The target is a bacterial phosphoribosyl-AMP cyclohydrolase, with the sequence: MENIKINNLKYDSNGLIPTVVQERETKEILMVAYSNKESLEMTIKNKFGYFWSRSKNKLWKKGETSGNLLKLFNIYTDCDNDTLIFEVELQGSAACHTGSRSCFFKKIEE

The starting antibody Fv, its heavy and light chains each numbered sequentially, is: VH: QVQLQESGAELVRPGASVKLSCKASGYTVTDYFMNWVKQRPGQGLEWIGNIVPAPGIINYNQKFKDKATLTVDKSSNTAYIQLSSPTSEDSAVYYCTRKSSIGHYWGQGTTLTVSA VL: DIQLTQSPALMSASPGEKVTMTCSASSSIYDVYWYQQKPRSSPKPWIYLTSRLASGVPARFSGSGSGTSYSLTISSMEAEDAATYYCQQEKGAKLTFGGGTKLELK

All structures and binding effects described here are inferred by computation rather than measured.

The first candidate carries R to Q at position 52 of the light chain, in CDR-L2. The starting design has no reliable placement on the target, so the arginine has no known partners. The candidate is inferior by the score and is discarded. It remains unplaced, leaving no contacts to explain the result.

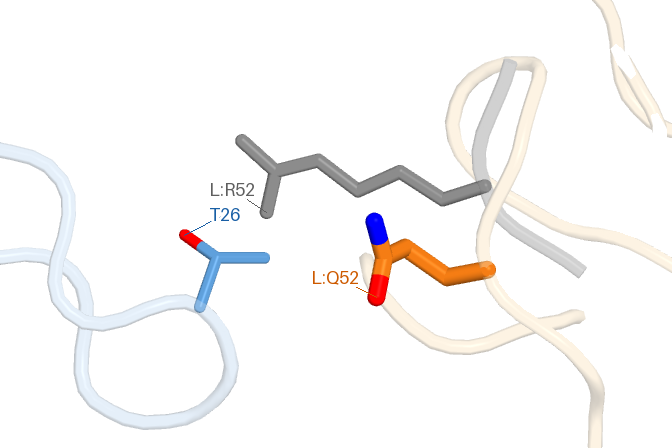
R to Q at light position 52 is shown near target T26, with the old side chain in gray, the new one in orange and the target in blue. Each close-up shows one of several predicted models, with close polar atoms joined by dashes; the discussion ignores those that don't recur across predictions.

The second candidate combines K to T at heavy position 99, in CDR-H3, with K to S at light position 91, in CDR-L3. Neither lysine has assignable contacts in the starting design. By the score this pair is far superior, and it becomes the current lead. The antibody now settles on the target, with heavy T99 grazing target Q91 and G92, and light S91 grazing target S93 and G99. Such faint contacts suggest that the benefit lies in removing bulk or positive charge, though neither mutation can be credited alone.

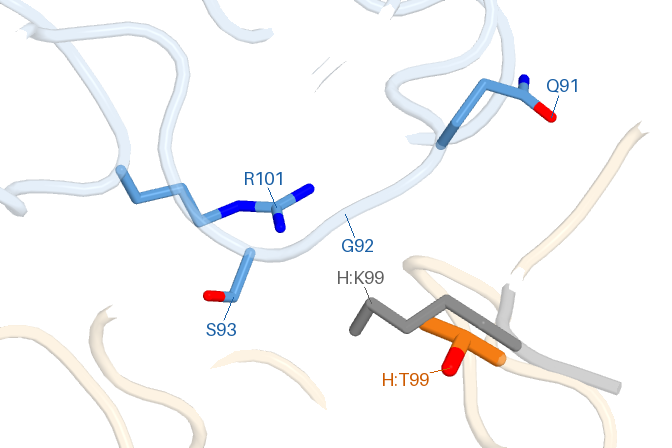
K to T at heavy position 99 is shown with target Q91, G92, S93 and R101.

Next comes A to H at heavy position 54, in CDR-H2, where the alanine only brushes target E64. The score is essentially unchanged, and the alanine stays. The histidine rests against target F48 and hydrogen-bonds to target K61. Other heavy-chain contacts appear, but light A93 loses a backbone hydrogen bond to target S93, so gains and losses may cancel.

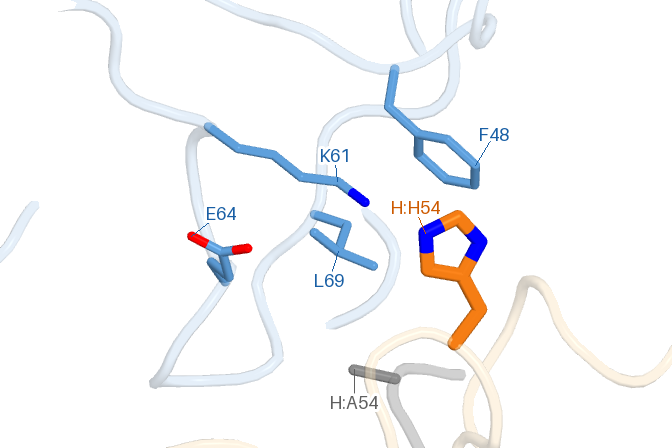
A to H at heavy position 54 is shown with target F48, K61, E64 and L69.

The fourth candidate makes R to M at light position 52, whose arginine now hydrogen-bonds to the backbone of target T26. It proves far inferior by the score, and the model can no longer place the antibody with confidence. Methionine cannot supply that bond. Since glutamine also fared poorly here, arginine's reach or charge may matter beside a target stretch that includes the acidic E25.

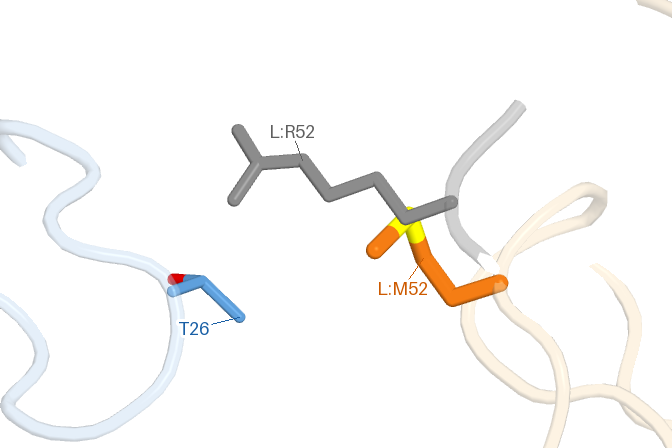
R to M at light position 52 is shown with target T26.

In CDR-H1, the next mutation is F to Y at heavy position 33, where the ring lies against target G67, Q91 and G92. The result is superior by the score and is adopted as the current lead. The tyrosine contacts target L69 and Q91 and hydrogen-bonds to the backbone of target G67. The added hydroxyl probably anchors the ring while preserving aromatic packing. Elsewhere, heavy P55 reaches target L69 and heavy R98 forms a salt bridge with target E89. Light R52 loses its bond to target T26, so that bond is evidently dispensable in this arrangement.

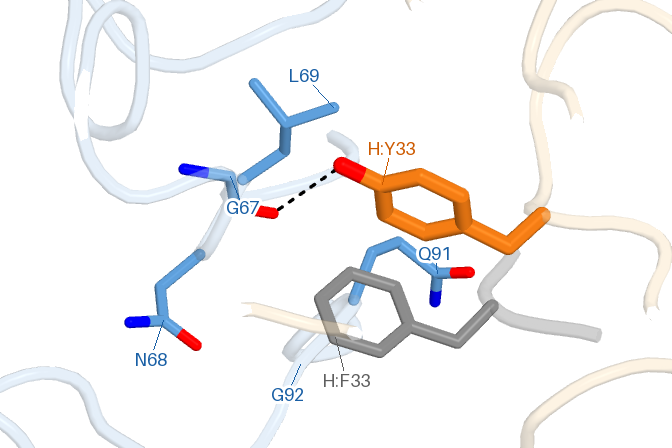
F to Y at heavy position 33 is shown with target G67, N68, L69, Q91 and G92.

The sixth candidate introduces S to R at heavy position 101, in CDR-H3. The serine hydrogen-bonds to target E23 and R101, and through its backbone to target E25. The score rates this change inferior. The arginine keeps the backbone bond, lies along target E23 and E25 and bonds to the backbone of target G92, but forms no salt bridge. Both of the serine's other bonds disappear, as does the contact of heavy Y32 with target K71. A small hydroxyl seems better suited to bridging the target's acidic and basic groups.

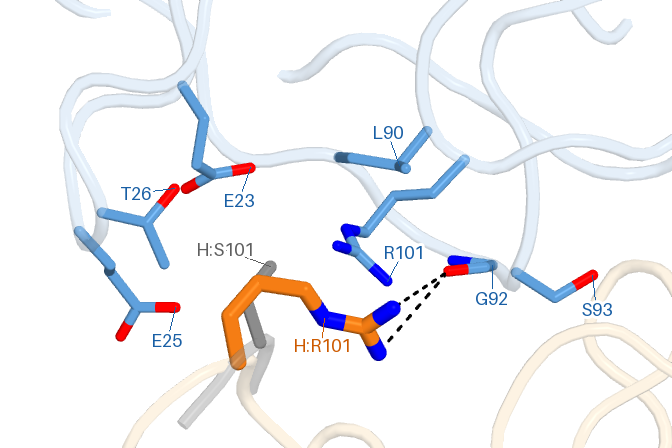
S to R at heavy position 101 is shown with target E23, E25, T26, L90, G92, S93 and R101.

With the serine retained, another candidate pairs S to F at heavy position 101 with V to T at heavy position 52, in CDR-H2. The serine has the polar partners just described, while the valine lightly contacts target L69. This combination is far inferior by the score and yields no dependable placement. A large nonpolar ring among charged target residues is a plausible cause, but the added polarity near target L69 may also contribute.

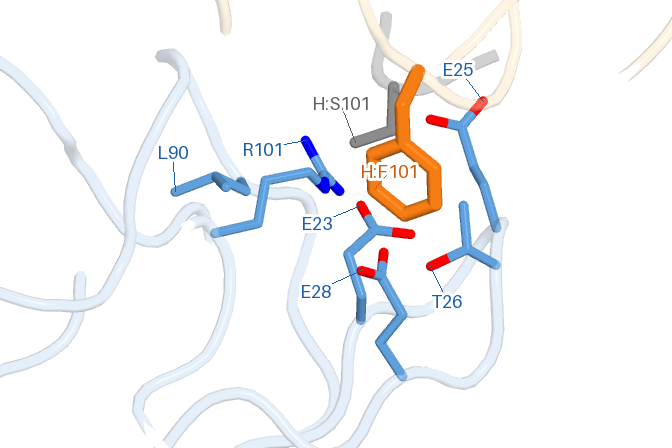
S to F at heavy position 101 is laid onto the earlier design's pose, with target E23, E25, T26, E28, L90 and R101.

The eighth candidate has Y to H at heavy position 32, in CDR-H1, and P to N at heavy position 55, in CDR-H2. The tyrosine lies across target K71, F73, E89 and Q91 and hydrogen-bonds to E89, while the proline meets target F48 and L69. By the score the candidate is far inferior, and its position on the target becomes uncertain. Both mutations reduce nonpolar surface at points of contact, and either could be responsible.

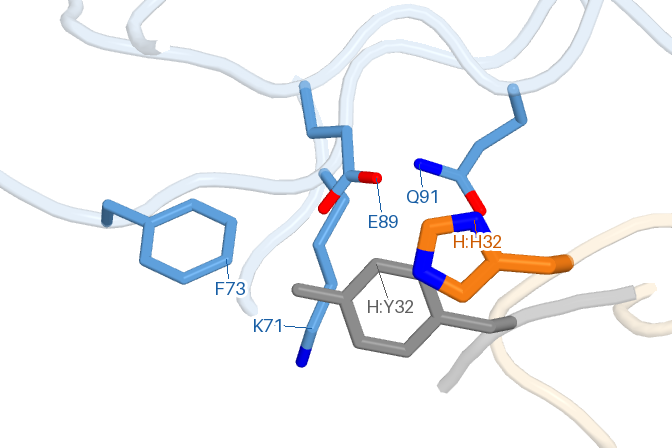
Y to H at heavy position 32 is shown with target K71, F73, E89 and Q91.

Y to R at heavy position 32 is then tested with Y to F at light position 30, in CDR-L1. The heavy tyrosine has the same partners as before, and the light tyrosine leans on target G99 and S100 while bonding to the backbone of target T98. The outcome is far inferior by the score, with no trustworthy complex. Arginine might be repelled by target K71 despite the nearby E89, and phenylalanine lacks the hydroxyl for the backbone bond. These effects cannot be separated.

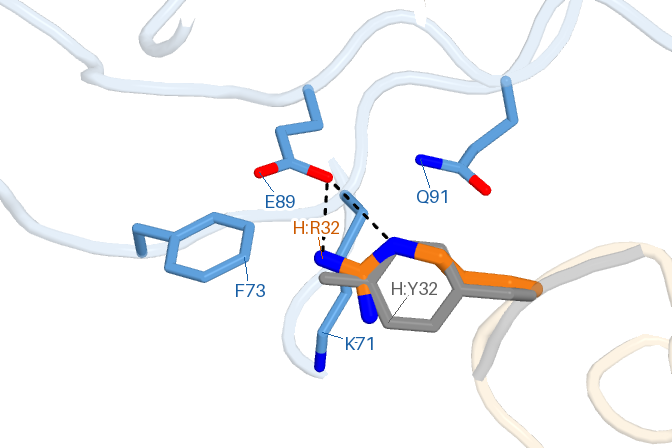
Y to R at heavy position 32 is shown with target K71, F73, E89 and Q91.

The tenth candidate makes Y to N at light position 30 and E to M at light position 90, in CDR-L3. The tyrosine sits at target T98, G99 and S100, and the glutamate rests on target G92 and S93 with a backbone hydrogen bond to S93. Superior by the score, this design takes over as the current lead. The asparagine bonds to the backbones of target S93 and G99 and still touches target S100. The methionine keeps the glutamate's packing but loses its backbone bond. A compact amide may suit the exposed target backbone, and methionine may avoid the cost of burying an unpaired charge, though the share of each is unknown.

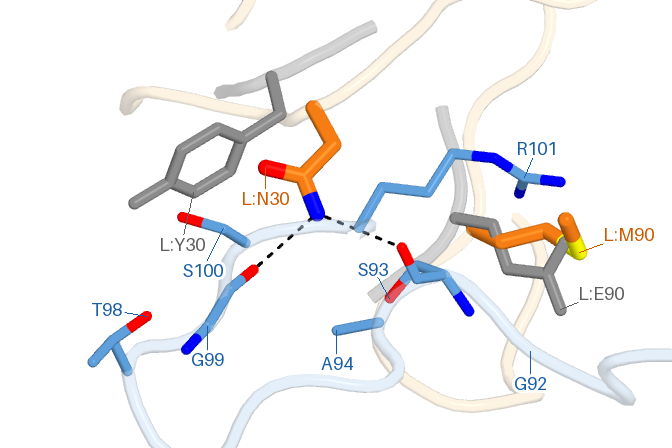
Y to N at light position 30 and E to M at light position 90 are shown with target G92, S93, A94, T98, G99, S100 and R101.

The following candidate joins S to K at heavy position 100, in CDR-H3, to L to W at light position 49, in CDR-L2. The serine hydrogen-bonds to target E25, and the leucine contacts target R101. The pair is inferior by the score and is set aside. The lysine forms a salt bridge with target E25, and the tryptophan spreads over target E23, T26 and R101. However, heavy S101 loses its bonds to target E25 and R101, and heavy Y32 leaves target F73. The larger side chains appear to gain their contacts at the expense of existing ones.

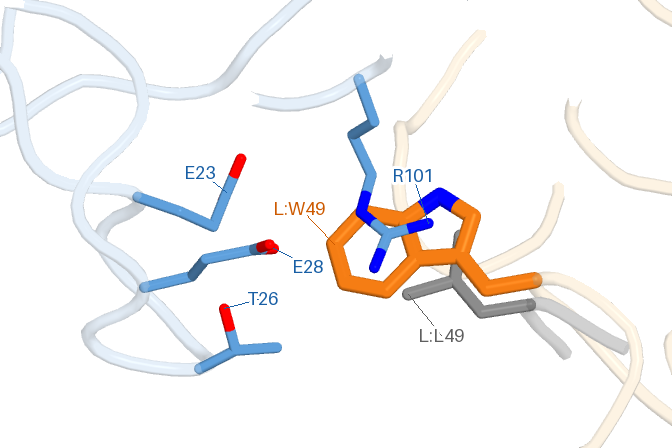
L to W at light position 49 is shown with target E23, T26, E28 and R101.

In the twelfth candidate, Y to R at heavy position 33 accompanies S to W at heavy position 100. The tyrosine holds target G67, L69 and Q91, and the serine bonds to target E25. The score finds this design far inferior. The antibody shifts on the target, and heavy Y32 parts from target K71, F73 and Q91. The arginine bonds to the backbones of target G67 and Q91 but misses L69, while the tryptophan only skims target L90 and Q91. Keeping the bond to target G67 is not enough here, perhaps because the ring is missing or because tryptophan does not fit.

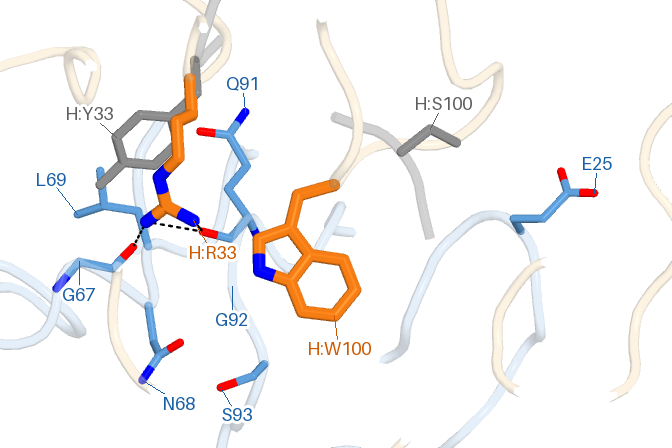
Y to R at heavy position 33 and S to W at heavy position 100 are shown with target E25, G67, N68, L69, Q91, G92 and S93.

Y to T at heavy position 33 is next combined with N to Y at light position 30. The heavy tyrosine engages target G67, L69 and Q91, and the asparagine bonds to the backbones of target S93 and G99. This candidate is far inferior by the score. The threonine makes only a backbone bond to target Q91, and the restored light tyrosine touches target G99 and S100 without hydrogen bonding. Heavy P53 also replaces heavy P55 against target F48 and L69. Because earlier leads tolerated light Y30, the missing heavy-chain ring is the likelier cause, although it is not isolated.

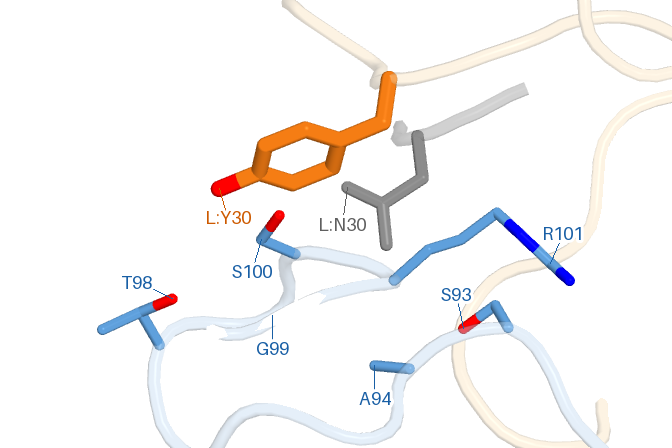
N to Y at light position 30 is shown with target S93, A94, T98, G99, S100 and R101.

The fourteenth candidate carries P to F at heavy position 55, where the proline contacts target F48 and L69. It is superior by the score and becomes the current lead. The phenylalanine keeps both partners and extends to target Y50 and K61, probably covering this largely nonpolar patch more fully. Heavy V52 and A54 close in on target L69 and F48, respectively, and heavy S100 bonds to target E89. The gain comes despite heavy Y32 leaving target K71 and F73, and heavy R98 losing its salt bridge.

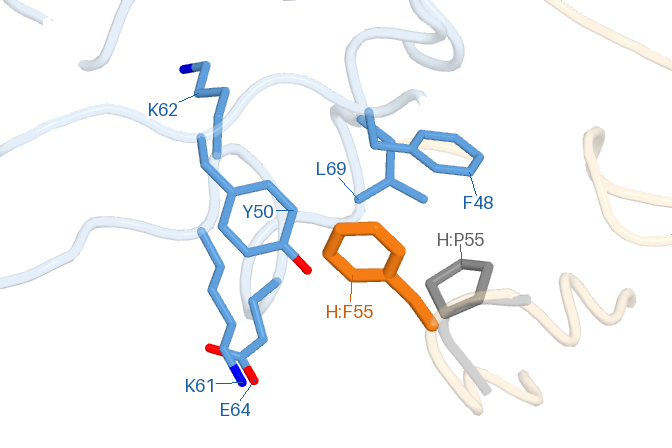
P to F at heavy position 55 is shown with target F48, Y50, K61, K62, E64 and L69.

Another candidate combines Y to D at heavy position 32 with S to T at light position 91. The tyrosine now lies against target E89 and Q91 and hydrogen-bonds to E89, while the serine just reaches target S93. By the score the result is inferior, and the current lead stands. The threonine's contact remains marginal. The aspartate bonds to target Q91 and forms a salt bridge with target K71, but heavy D31 loses its own bridge to that lysine. Heavy R98 regains target E89, yet it approaches the like-charged target K71, as the aspartate does target E89. With opposite charges so close together on the target, either charge on the antibody probably meets some repulsion.

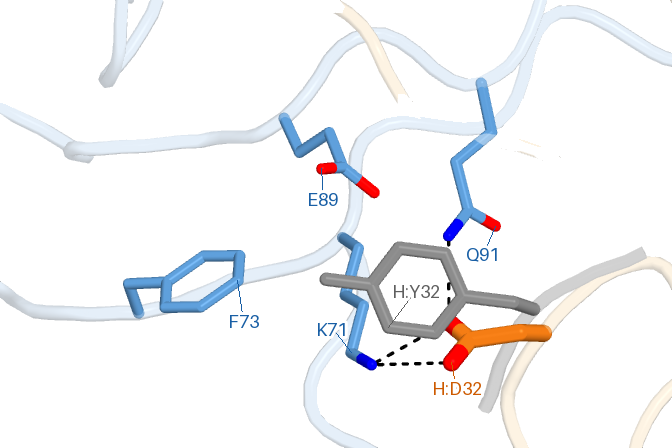
Y to D at heavy position 32 is shown with target K71, F73, E89 and Q91.

The best design is therefore the fourteenth candidate, which is far superior to the start by the score and has a confidently predicted interface. It carries heavy Y33, F55 and T99 and light N30, M90 and S91, and its sequence is: VH: QVQLQESGAELVRPGASVKLSCKASGYTVTDYYMNWVKQRPGQGLEWIGNIVPAFGIINYNQKFKDKATLTVDKSSNTAYIQLSSPTSEDSAVYYCTRTSSIGHYWGQGTTLTVSA VL: DIQLTQSPALMSASPGEKVTMTCSASSSINDVYWYQQKPRSSPKPWIYLTSRLASGVPARFSGSGSGTSYSLTISSMEAEDAATYYCQQMSGAKLTFGGGTKLELK

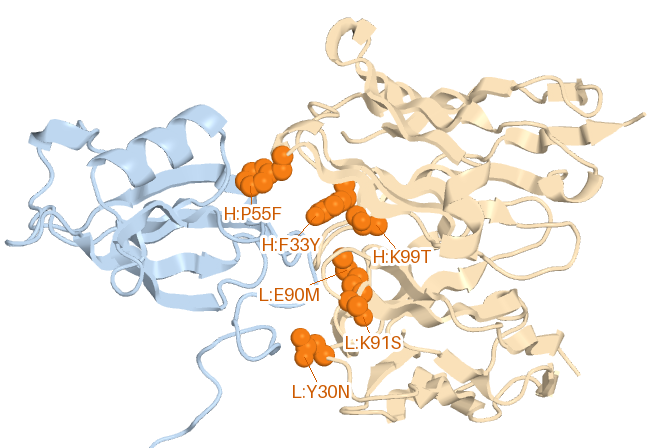
The final complex is shown with the target in pale blue, the antibody in pale orange and the side chains that differ from the start as orange spheres.

Against this target, the predictions favor aromatic side chains at three heavy-chain positions. Heavy F55 covers target F48, Y50, K61 and L69, supported by the nonpolar heavy V52, A54 and I57. Heavy Y33 joins packing at target L69 and Q91 with a bond to the backbone of target G67. Heavy Y32 offers an uncharged hydrogen-bonding partner to target E89, beside the salt bridge from heavy D31 to target K71.

In CDR-H3, the predictions favor small hydroxyl residues at positions 99 to 101, with heavy S100 bonding to target E89 and heavy S101 to target E23, R101 and the backbone of L90. Heavy I102 rests alongside on target E23, E25 and E89. On the light chain, they favor an amide at position 30 for the backbone of target S93 and G99, together with methionine at 90, a small residue at 91 and arginine at 52 against target T26.

The predictions disfavor keeping lysines at both heavy 99 and light 91, enlarging heavy 100 or 101, and replacing either CDR-H1 tyrosine, although most of this evidence comes from paired mutations. They also give little reward for a new salt bridge that comes with lost hydrogen bonds or brings like charges together.